Researcher: The target is a chitin binding domain protein from Enterobacterales: MELNTGKQSFTWTLTAAHKTERWRFFITKKDWDPSKKLTRAQFDLDKPICDQDGKGEVPANSITIKDCTIPSDYKGYHVILGVWDIADTGNAFYQVIDTDIK

The starting antibody Fv, numbered sequentially along its heavy (H:) and light (L:) chains, is: VH: EVQLVESGGGVVQPGRSLRLSCAASGFKFKVFEMHWVRQAPGKGLEWVAVIREGSDKAYYADSVKGRFTISRDNSKSTLYLQMNNLRAEDTAVYYCARDEGFNLSSPRQNGGEFDYWGQGTLVTVSS VL: QSVLTQPPSVSAAPGQKVTISCSGSSSNIGAGGVSWYQQLPGTAPKLLIYDNNPASSGIPDRFSGSKSGTSATLGITGLQTGDEADYYCGTQDINGADVVFGGGTKLTVL

Backbone model:
Amino acid sequence: MELNTGKQSFTWTLTAAHKTERWRFFITKKDWDPSKKLTRAQFDLDKPICDQDGKGEVPANSITIKDCTIPSDYKGYHVILGVWDIADTGNAFYQVIDTDIK
Amino acid sequence: EVQLVESGGGVVQPGRSLRLSCAASGFKFKVFEMHWVRQAPGKGLEWVAVIREGSDKAYYADSVKGRFTISRDNSKSTLYLQMNNLRAEDTAVYYCARDEGFNLSSPRQNGGEFDYWGQGTLVTVSS
Amino acid sequence: QSVLTQPPSVSAAPGQKVTISCSGSSSNIGAGGVSWYQQLPGTAPKLLIYDNNPASSGIPDRFSGSKSGTSATLGITGLQTGDEADYYCGTQDINGADVVFGGGTKLTVL
Repeated sequence: MELNTGKQSFTWTLTAAHKTERWRFFITKKDWDPSKKLTRAQFDLDKPICDQDGKGEVPANSITIKDCTIPSDYKGYHVILGVWDIADTGNAFYQVIDTDIK
Repeated sequence: EVQLVESGGGVVQPGRSLRLSCAASGFKFKVFEMHWVRQAPGKGLEWVAVIREGSDKAYYADSVKGRFTISRDNSKSTLYLQMNNLRAEDTAVYYCARDEGFNLSSPRQNGGEFDYWGQGTLVTVSS
Repeated sequence: QSVLTQPPSVSAAPGQKVTISCSGSSSNIGAGGVSWYQQLPGTAPKLLIYDNNPASSGIPDRFSGSKSGTSATLGITGLQTGDEADYYCGTQDINGADVVFGGGTKLTVL
């Protein structure tokens, strides 16, 4: 997927909807090593590119998270991590997106 | 190097309390989910509790709900387990474990890739 | 009662192959990743396999994992006496925060 730096939106397509705590997105570190295993250490997990309150609500089966920001100095191949935090169970669901950031 | 070191185990009477600590080093503690897992002598592994990284939310096995409290101090890279109203069935070696896992299947969920464990601390509850 | 079912024991001679099964449900193994742990006598558990992949480059190639439907399998080829241990599968339930383990399998190398 090709993306530009700056403002972005990401859409989740859900197979089952749950009461939602938060939607967060992260990008791999600027100096991440794509030849190594994709681990928590490869992401800036304390610096989300967006963080949307789910308000404990059950979302629609397709939900778009707006107002994400890819920093201007994050060019080239990166992985974006989407995190869907469930309000009442403590589960989180993850989705990864391979991107070429222009 | 990643290290996890549990402490605070001992022999206590039923109904009493203990607080376990797990000192973490060699990684950025605050961005990991941390778990307690216990093992009764001669028995299998039993998950006890988790504390999540981003929300500080905590979740417990039914067997310990209302009696145990997991917590963390990110400034000290330390995980805790406060165990109240201890019972004989709580007798076990208690391990802290780091959860590395992204469950990258679709739809994906966190969990259950415990890539580092401490050596454990023994809690014996006997009258 | 473990949520995940493993055989209580397996055995084979050195150099042979064994498999250890782990049976669960659509809400756990069927929905998420499966981990396998080795516990040598008197030691803490050690992660061997997550899903199909070794946990680290230090895990010998003779350890492998697979999953089909609601069951997972740990395979060990070229069995060595040092492989004698208890082996546990683990996974997280999609309906809760609970991490569940199998009851464990004792591997004996005869």

Modeller: All structures and effects on binding here are predicted by computation, not measured.

Researcher: The first step changes H:asparagine 103 to aspartate and H:asparagine 110 to methionine. A help, a hindrance, or neither?

Modeller: A predicted hindrance, so the starting design remains the template. In CDR-H3, H:Asn103 grazes target Tyr94, while H:Asn110 rests against target Ala92 and Tyr94 and shares a backbone hydrogen bond with Ala92. The variant has no reliable pose, leaving the cause unclear.

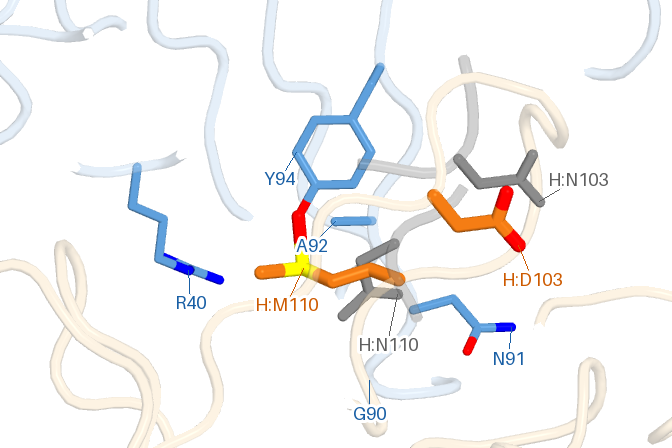
H:Asn110 to methionine and H:Asn103 to aspartate, old side chains gray and new orange, with target Ala92 and Tyr94 in blue. Only one of the repeated predictions is pictured each time, with dashes for its possible hydrogen bonds; the text counts only contacts that most of the models share.

Researcher: Which way does binding move with H:glycine 101 to leucine, H:arginine 108 to valine and L:glycine 96 to tyrosine?

Modeller: Sharply downward, by prediction. All three originals only brush the target. Replacing glycines adds bulk and restricts the backbone, which may disturb the loops, but no dependable pose confirms this.

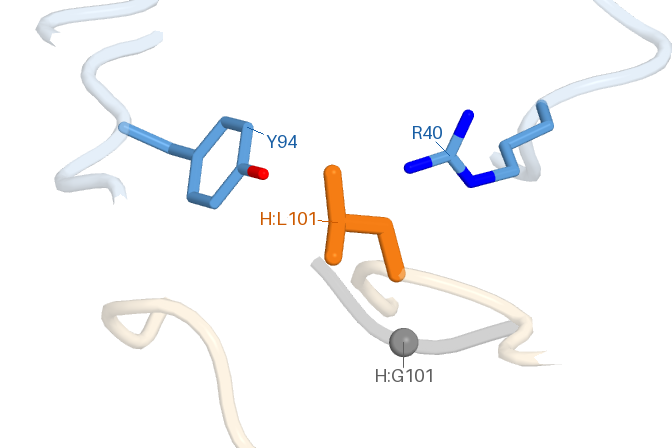
H:Gly101 to leucine, with target Arg40 and Tyr94.

Researcher: Are H:arginine 52 to leucine, H:glutamate 100 to asparagine and H:asparagine 110 to leucine harmful or helpful?

Modeller: Very harmful in the model, with no trustworthy pose. In the template, H:Arg52 in CDR-H2 forms a salt bridge with target Asp85 and a hydrogen bond to target Gly90's backbone; leucine's side chain can make neither. H:Glu100 lies against target Thr39 and Arg40, hydrogen bonding to the latter. Blame cannot be divided among the three.

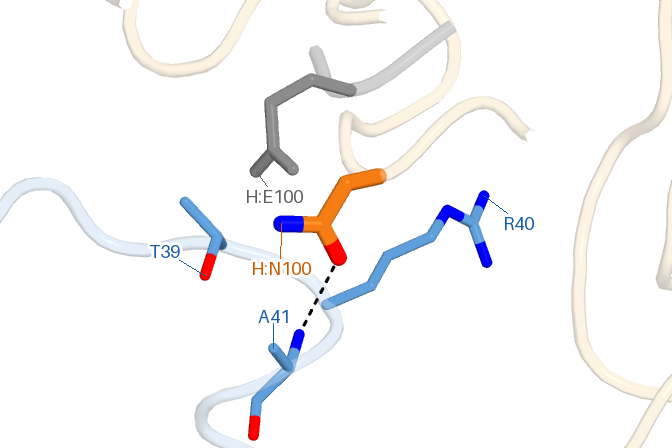
H:Glu100 to asparagine, with target Thr39, Arg40 and Ala41.

Researcher: With H:lysine 30 to proline and H:phenylalanine 102 to tyrosine, is the complex more or less stable?

Modeller: Less stable, as predicted. Proline cannot keep H:Lys30's salt bridge from CDR-H1 to target Asp46. H:Phe102 nestles among target Thr39, Arg40, Phe43, Leu81 and Tyr94, a largely nonpolar spot where a hydroxyl may fit poorly. The variant's placement is uncertain, so both explanations are inferences.

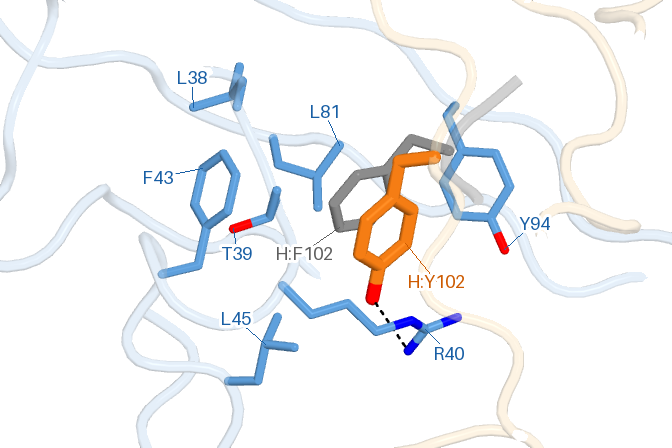
H:Phe102 to tyrosine, with target Arg40, Phe43, Leu81 and Tyr94.

Researcher: Take H:glutamate 100 to tyrosine, L:isoleucine 94 to methionine and L:alanine 97 to glutamine. Is binding increased, decreased or unchanged?

Modeller: Predicted binding is greatly decreased. Besides altering H:Glu100 beside target Arg40, this enlarges or reshapes two CDR-L3 contacts: L:Ile94 against target Phe93, and L:Ala97 against target Gly90. The new residues cannot be placed reliably.

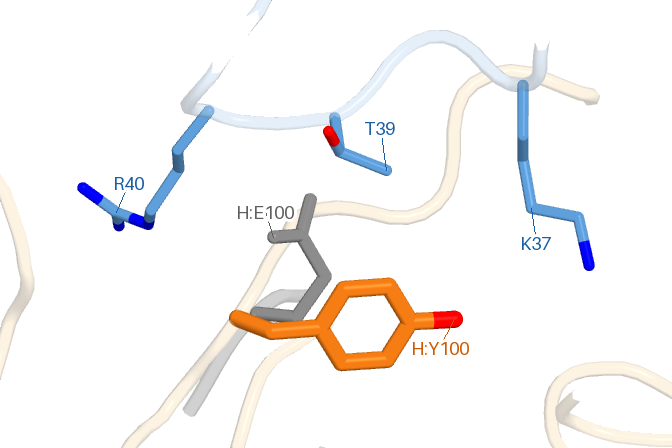
H:Glu100 to tyrosine, with target Lys37, Thr39 and Arg40.

Researcher: Do H:arginine 108 to glycine, H:glutamine 109 to isoleucine and H:asparagine 110 to methionine make a better binder than the template?

Modeller: Yes, a better predicted binder, and it becomes the template. Where arginine only skimmed the target, H:Gly108 makes a backbone hydrogen bond with target Tyr94, and H:Asn103 gains one too. H:Ile109 keeps the contact with target Phe93. H:Met110 retains the Ala92 bond and also reaches target Val83. Glycine's flexibility and the greasier side chains plausibly settle the loop along this strand. Methionine also featured in the first step, so its company seems to matter.

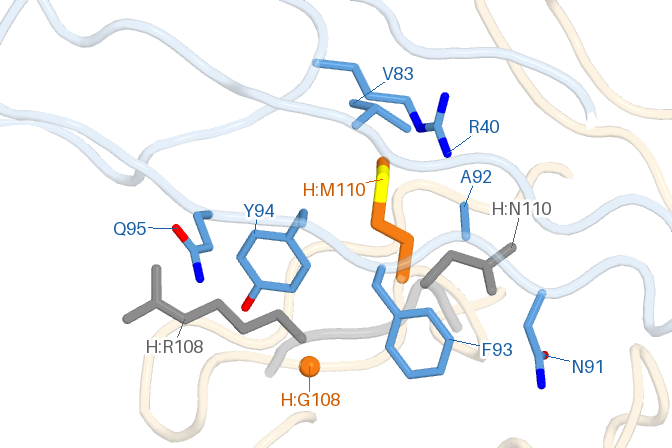
H:Asn110 to methionine and H:Arg108 to glycine, with target Val83, Ala92, Phe93 and Tyr94.

Researcher: Your verdict on H:lysine 30 to arginine, H:asparagine 103 to valine and H:methionine 110 to phenylalanine?

Modeller: A major hindrance, computationally. Arginine preserves the charge facing target Asp46, but branched valine might disturb H:Asn103's backbone bond, and a rigid ring might not fit where methionine meets target Val83. Without a credible pose, that stays conjecture.

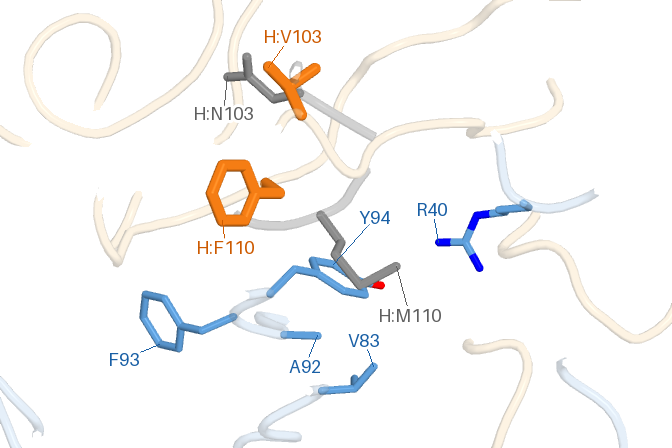
H:Met110 to phenylalanine and H:Asn103 to valine, with target Val83, Ala92 and Tyr94.

Researcher: What direction does binding take with H:serine 55 to aspartate, H:asparagine 103 to tyrosine and L:aspartate 93 to tyrosine?

Modeller: The prediction falls steeply. H:Ser55 hardly reaches target Arg22, while H:Asn103 and L:Asp93 make backbone hydrogen bonds to target Tyr94 and Asn91, respectively. Large rings could displace those backbones, though the model finds no convincing arrangement to inspect.

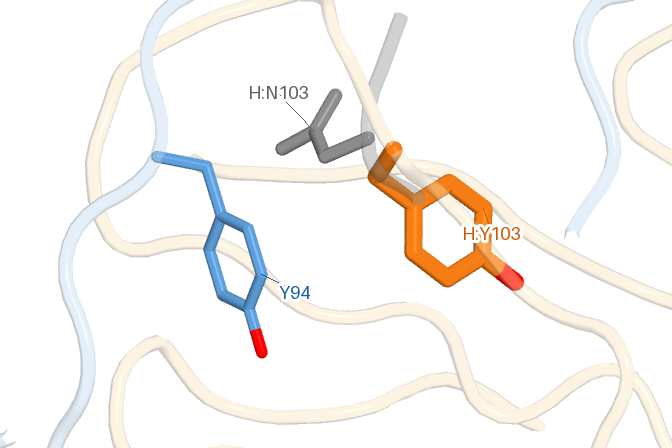
H:Asn103 to tyrosine, with target Tyr94.

Researcher: Helpful or harmful: H:phenylalanine 32 to lysine, H:phenylalanine 102 to tyrosine and L:glycine 96 to lysine?

Modeller: Predicted to be very harmful. H:Phe32 lies against target Arg40, which could repel a lysine, and L:Gly96's backbone bonds to target Asn91. The pose is again unresolved. Tyrosine at H:102 has now appeared in two weaker designs, though never alone.

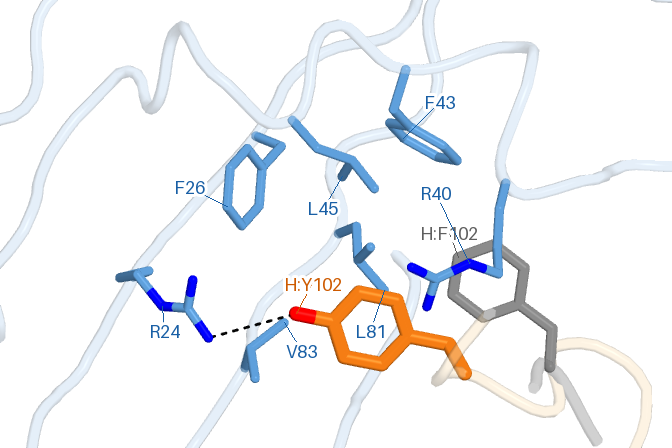
H:Phe102 to tyrosine, with target Phe43, Leu81 and Val83.

Researcher: Would L:asparagine 95 to threonine and L:alanine 97 to proline leave the complex more or less stable?

Modeller: More stable in the model, so both enter the template. L:Thr95 skims target Thr89 and Asn91, as asparagine did. L:Pro97 gives up alanine's backbone bond with target Thr89 and its contact with Gly90, while H:Ile109 gains contact with target Asn91. These changes hardly explain the improvement; proline may stiffen CDR-L3 in a useful shape.

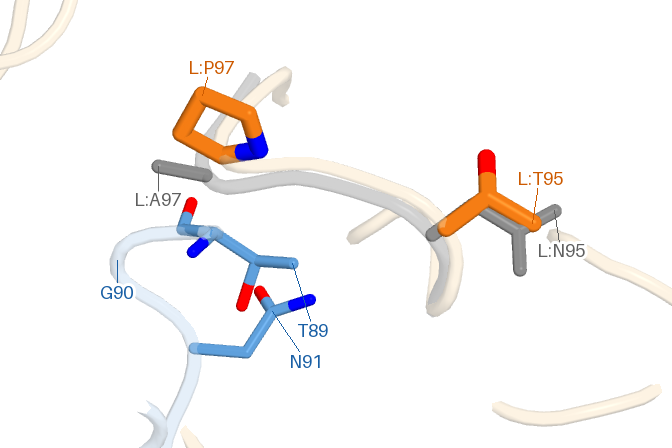
L:Ala97 to proline and L:Asn95 to threonine, with target Thr89, Gly90 and Asn91.

Researcher: How would you classify H:lysine 30 to serine, H:asparagine 103 to aspartate and L:glutamine 92 to glycine?

Modeller: Expected binding is much decreased. The salt bridge to target Asp46 disappears, and H:Asp103 lacks the backbone bond to target Tyr94. Target Asn91 loses hydrogen bonds from L:Gln92, L:Ile94 and L:Gly96. New contacts from H:Phe102 to target Phe43 and L:Asp98 to target Gly90 apparently cannot compensate.

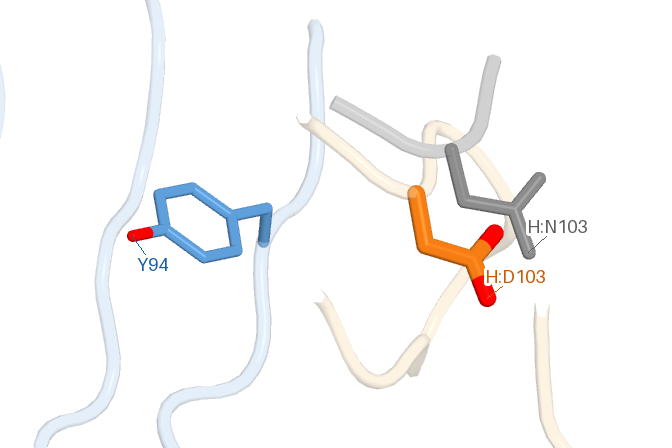
H:Asn103 to aspartate, with target Tyr94.

Researcher: Do H:proline 107 to methionine, H:isoleucine 109 to valine and H:glutamate 113 to aspartate beat the template?

Modeller: No, the predicted binder is far poorer. H:Met107, like proline, only brushes the target. The shorter H:Val109 keeps target Phe93 but loses Asn91, and H:Asp113 loses the salt bridge to target Lys37, probably for lack of reach. H:Leu104 gains target Val96, but it and H:Asn103 lose their bonds to target Tyr94, and H:Met110 leaves Val83, suggesting the loop shifts.

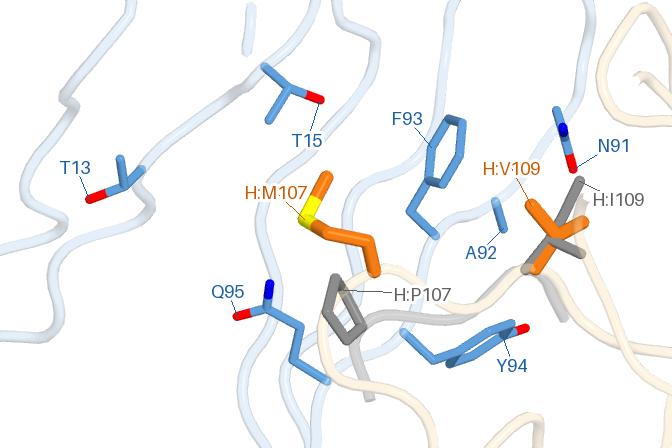
H:Ile109 to valine and H:Pro107 to methionine, with target Asn91, Phe93, Tyr94 and Gln95.

Researcher: Are H:phenylalanine 32 to tyrosine and H:phenylalanine 102 to leucine a help or a hindrance?

Modeller: Neither, really, by prediction, so the template stands. H:Tyr32 keeps a ring against target Arg40. H:Leu102 loses target Leu81 but holds Thr39, Arg40 and Tyr94, suggesting a smaller nonpolar residue can serve there.

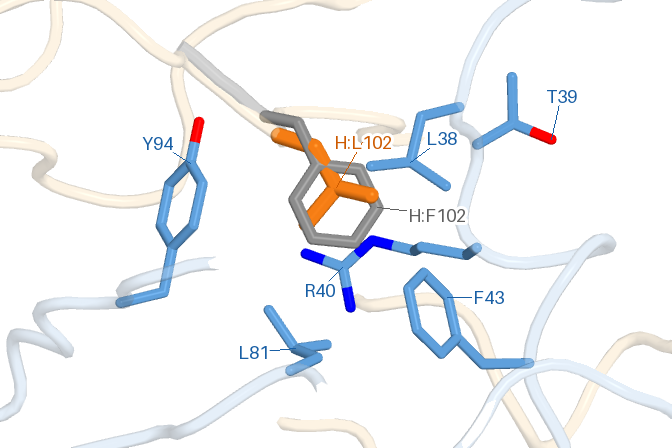
H:Phe102 to leucine, with target Thr39, Arg40, Leu81 and Tyr94.

Researcher: Which way does binding go with H:phenylalanine 32 to tyrosine and H:glutamate 53 to proline?

Modeller: No real change is predicted, and neither is kept. H:Tyr32 again meets target Arg40. Proline removes the salt bridge to target Arg24, but H:Glu33 forms one with target Arg40, perhaps offsetting the loss.

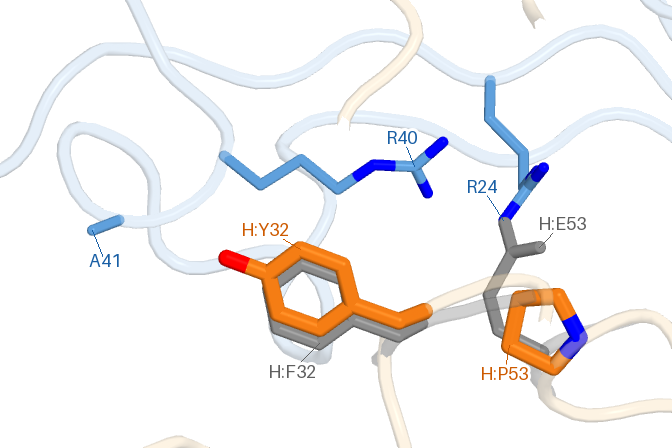
H:Phe32 to tyrosine and H:Glu53 to proline, with target Arg24 and Arg40.

Researcher: Are H:phenylalanine 32 to tyrosine, H:asparagine 103 to aspartate and L:glycine 96 to serine harmful or helpful?

Modeller: Helpful, in the prediction, and all three are kept. Each preserves its predecessor's contact: H:Tyr32 against target Arg40, H:Asp103's backbone with Tyr94, and L:Ser96's backbone with Asn91. H:Arg52 gains a hydrogen bond to target Asn91, while H:Phe102 loses target Leu81 and H:Leu104 its bond to Tyr94. No single mutation can be credited, especially as H:Asp103 also appeared in two weaker designs.

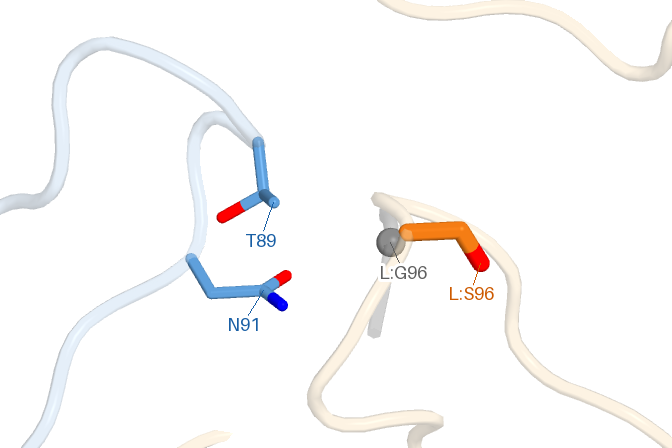
L:Gly96 to serine, with target Thr89 and Asn91.

Researcher: Which design is best overall?

Modeller: That last one, combining the sixth, tenth and fifteenth steps. It is predicted to bind far better than the start, with moderate confidence in its interface: VH: EVQLVESGGGVVQPGRSLRLSCAASGFKFKVYEMHWVRQAPGKGLEWVAVIREGSDKAYYADSVKGRFTISRDNSKSTLYLQMNNLRAEDTAVYYCARDEGFDLSSPGIMGGEFDYWGQGTLVTVSS VL: QSVLTQPPSVSAAPGQKVTISCSGSSSNIGAGGVSWYQQLPGTAPKLLIYDNNPASSGIPDRFSGSKSGTSATLGITGLQTGDEADYYCGTQDITSPDVVFGGGTKLTVL

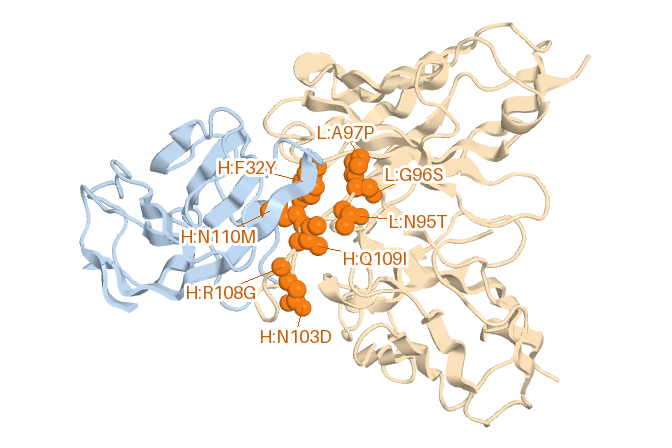
The final complex, target pale blue and binder pale orange, with side chains differing from the start as orange spheres.

Researcher: What does this target want from a binder?

Modeller: The predictions favor a CDR-H3 that bonds through its backbone to target Ala92 and Tyr94, with glycine at H:108, isoleucine at H:109 against target Phe93, and methionine at H:110 reaching target Val83. Around target Arg40, they favor a ring at H:32, glutamate at H:100, and phenylalanine or leucine at H:102. Target Asn91 collects hydrogen bonds from H:Arg52, L:Gln92 and the CDR-L3 backbone, with a small residue at L:96 and proline at L:97. Long charged side chains pair H:Lys30 with target Asp46 and H:Glu113 with target Lys37.

They disfavor shortening those charged residues, lysine at H:32, tyrosine at H:102, and bulk at H:101, H:103 or L:96, though every such warning comes from mutations made in combination.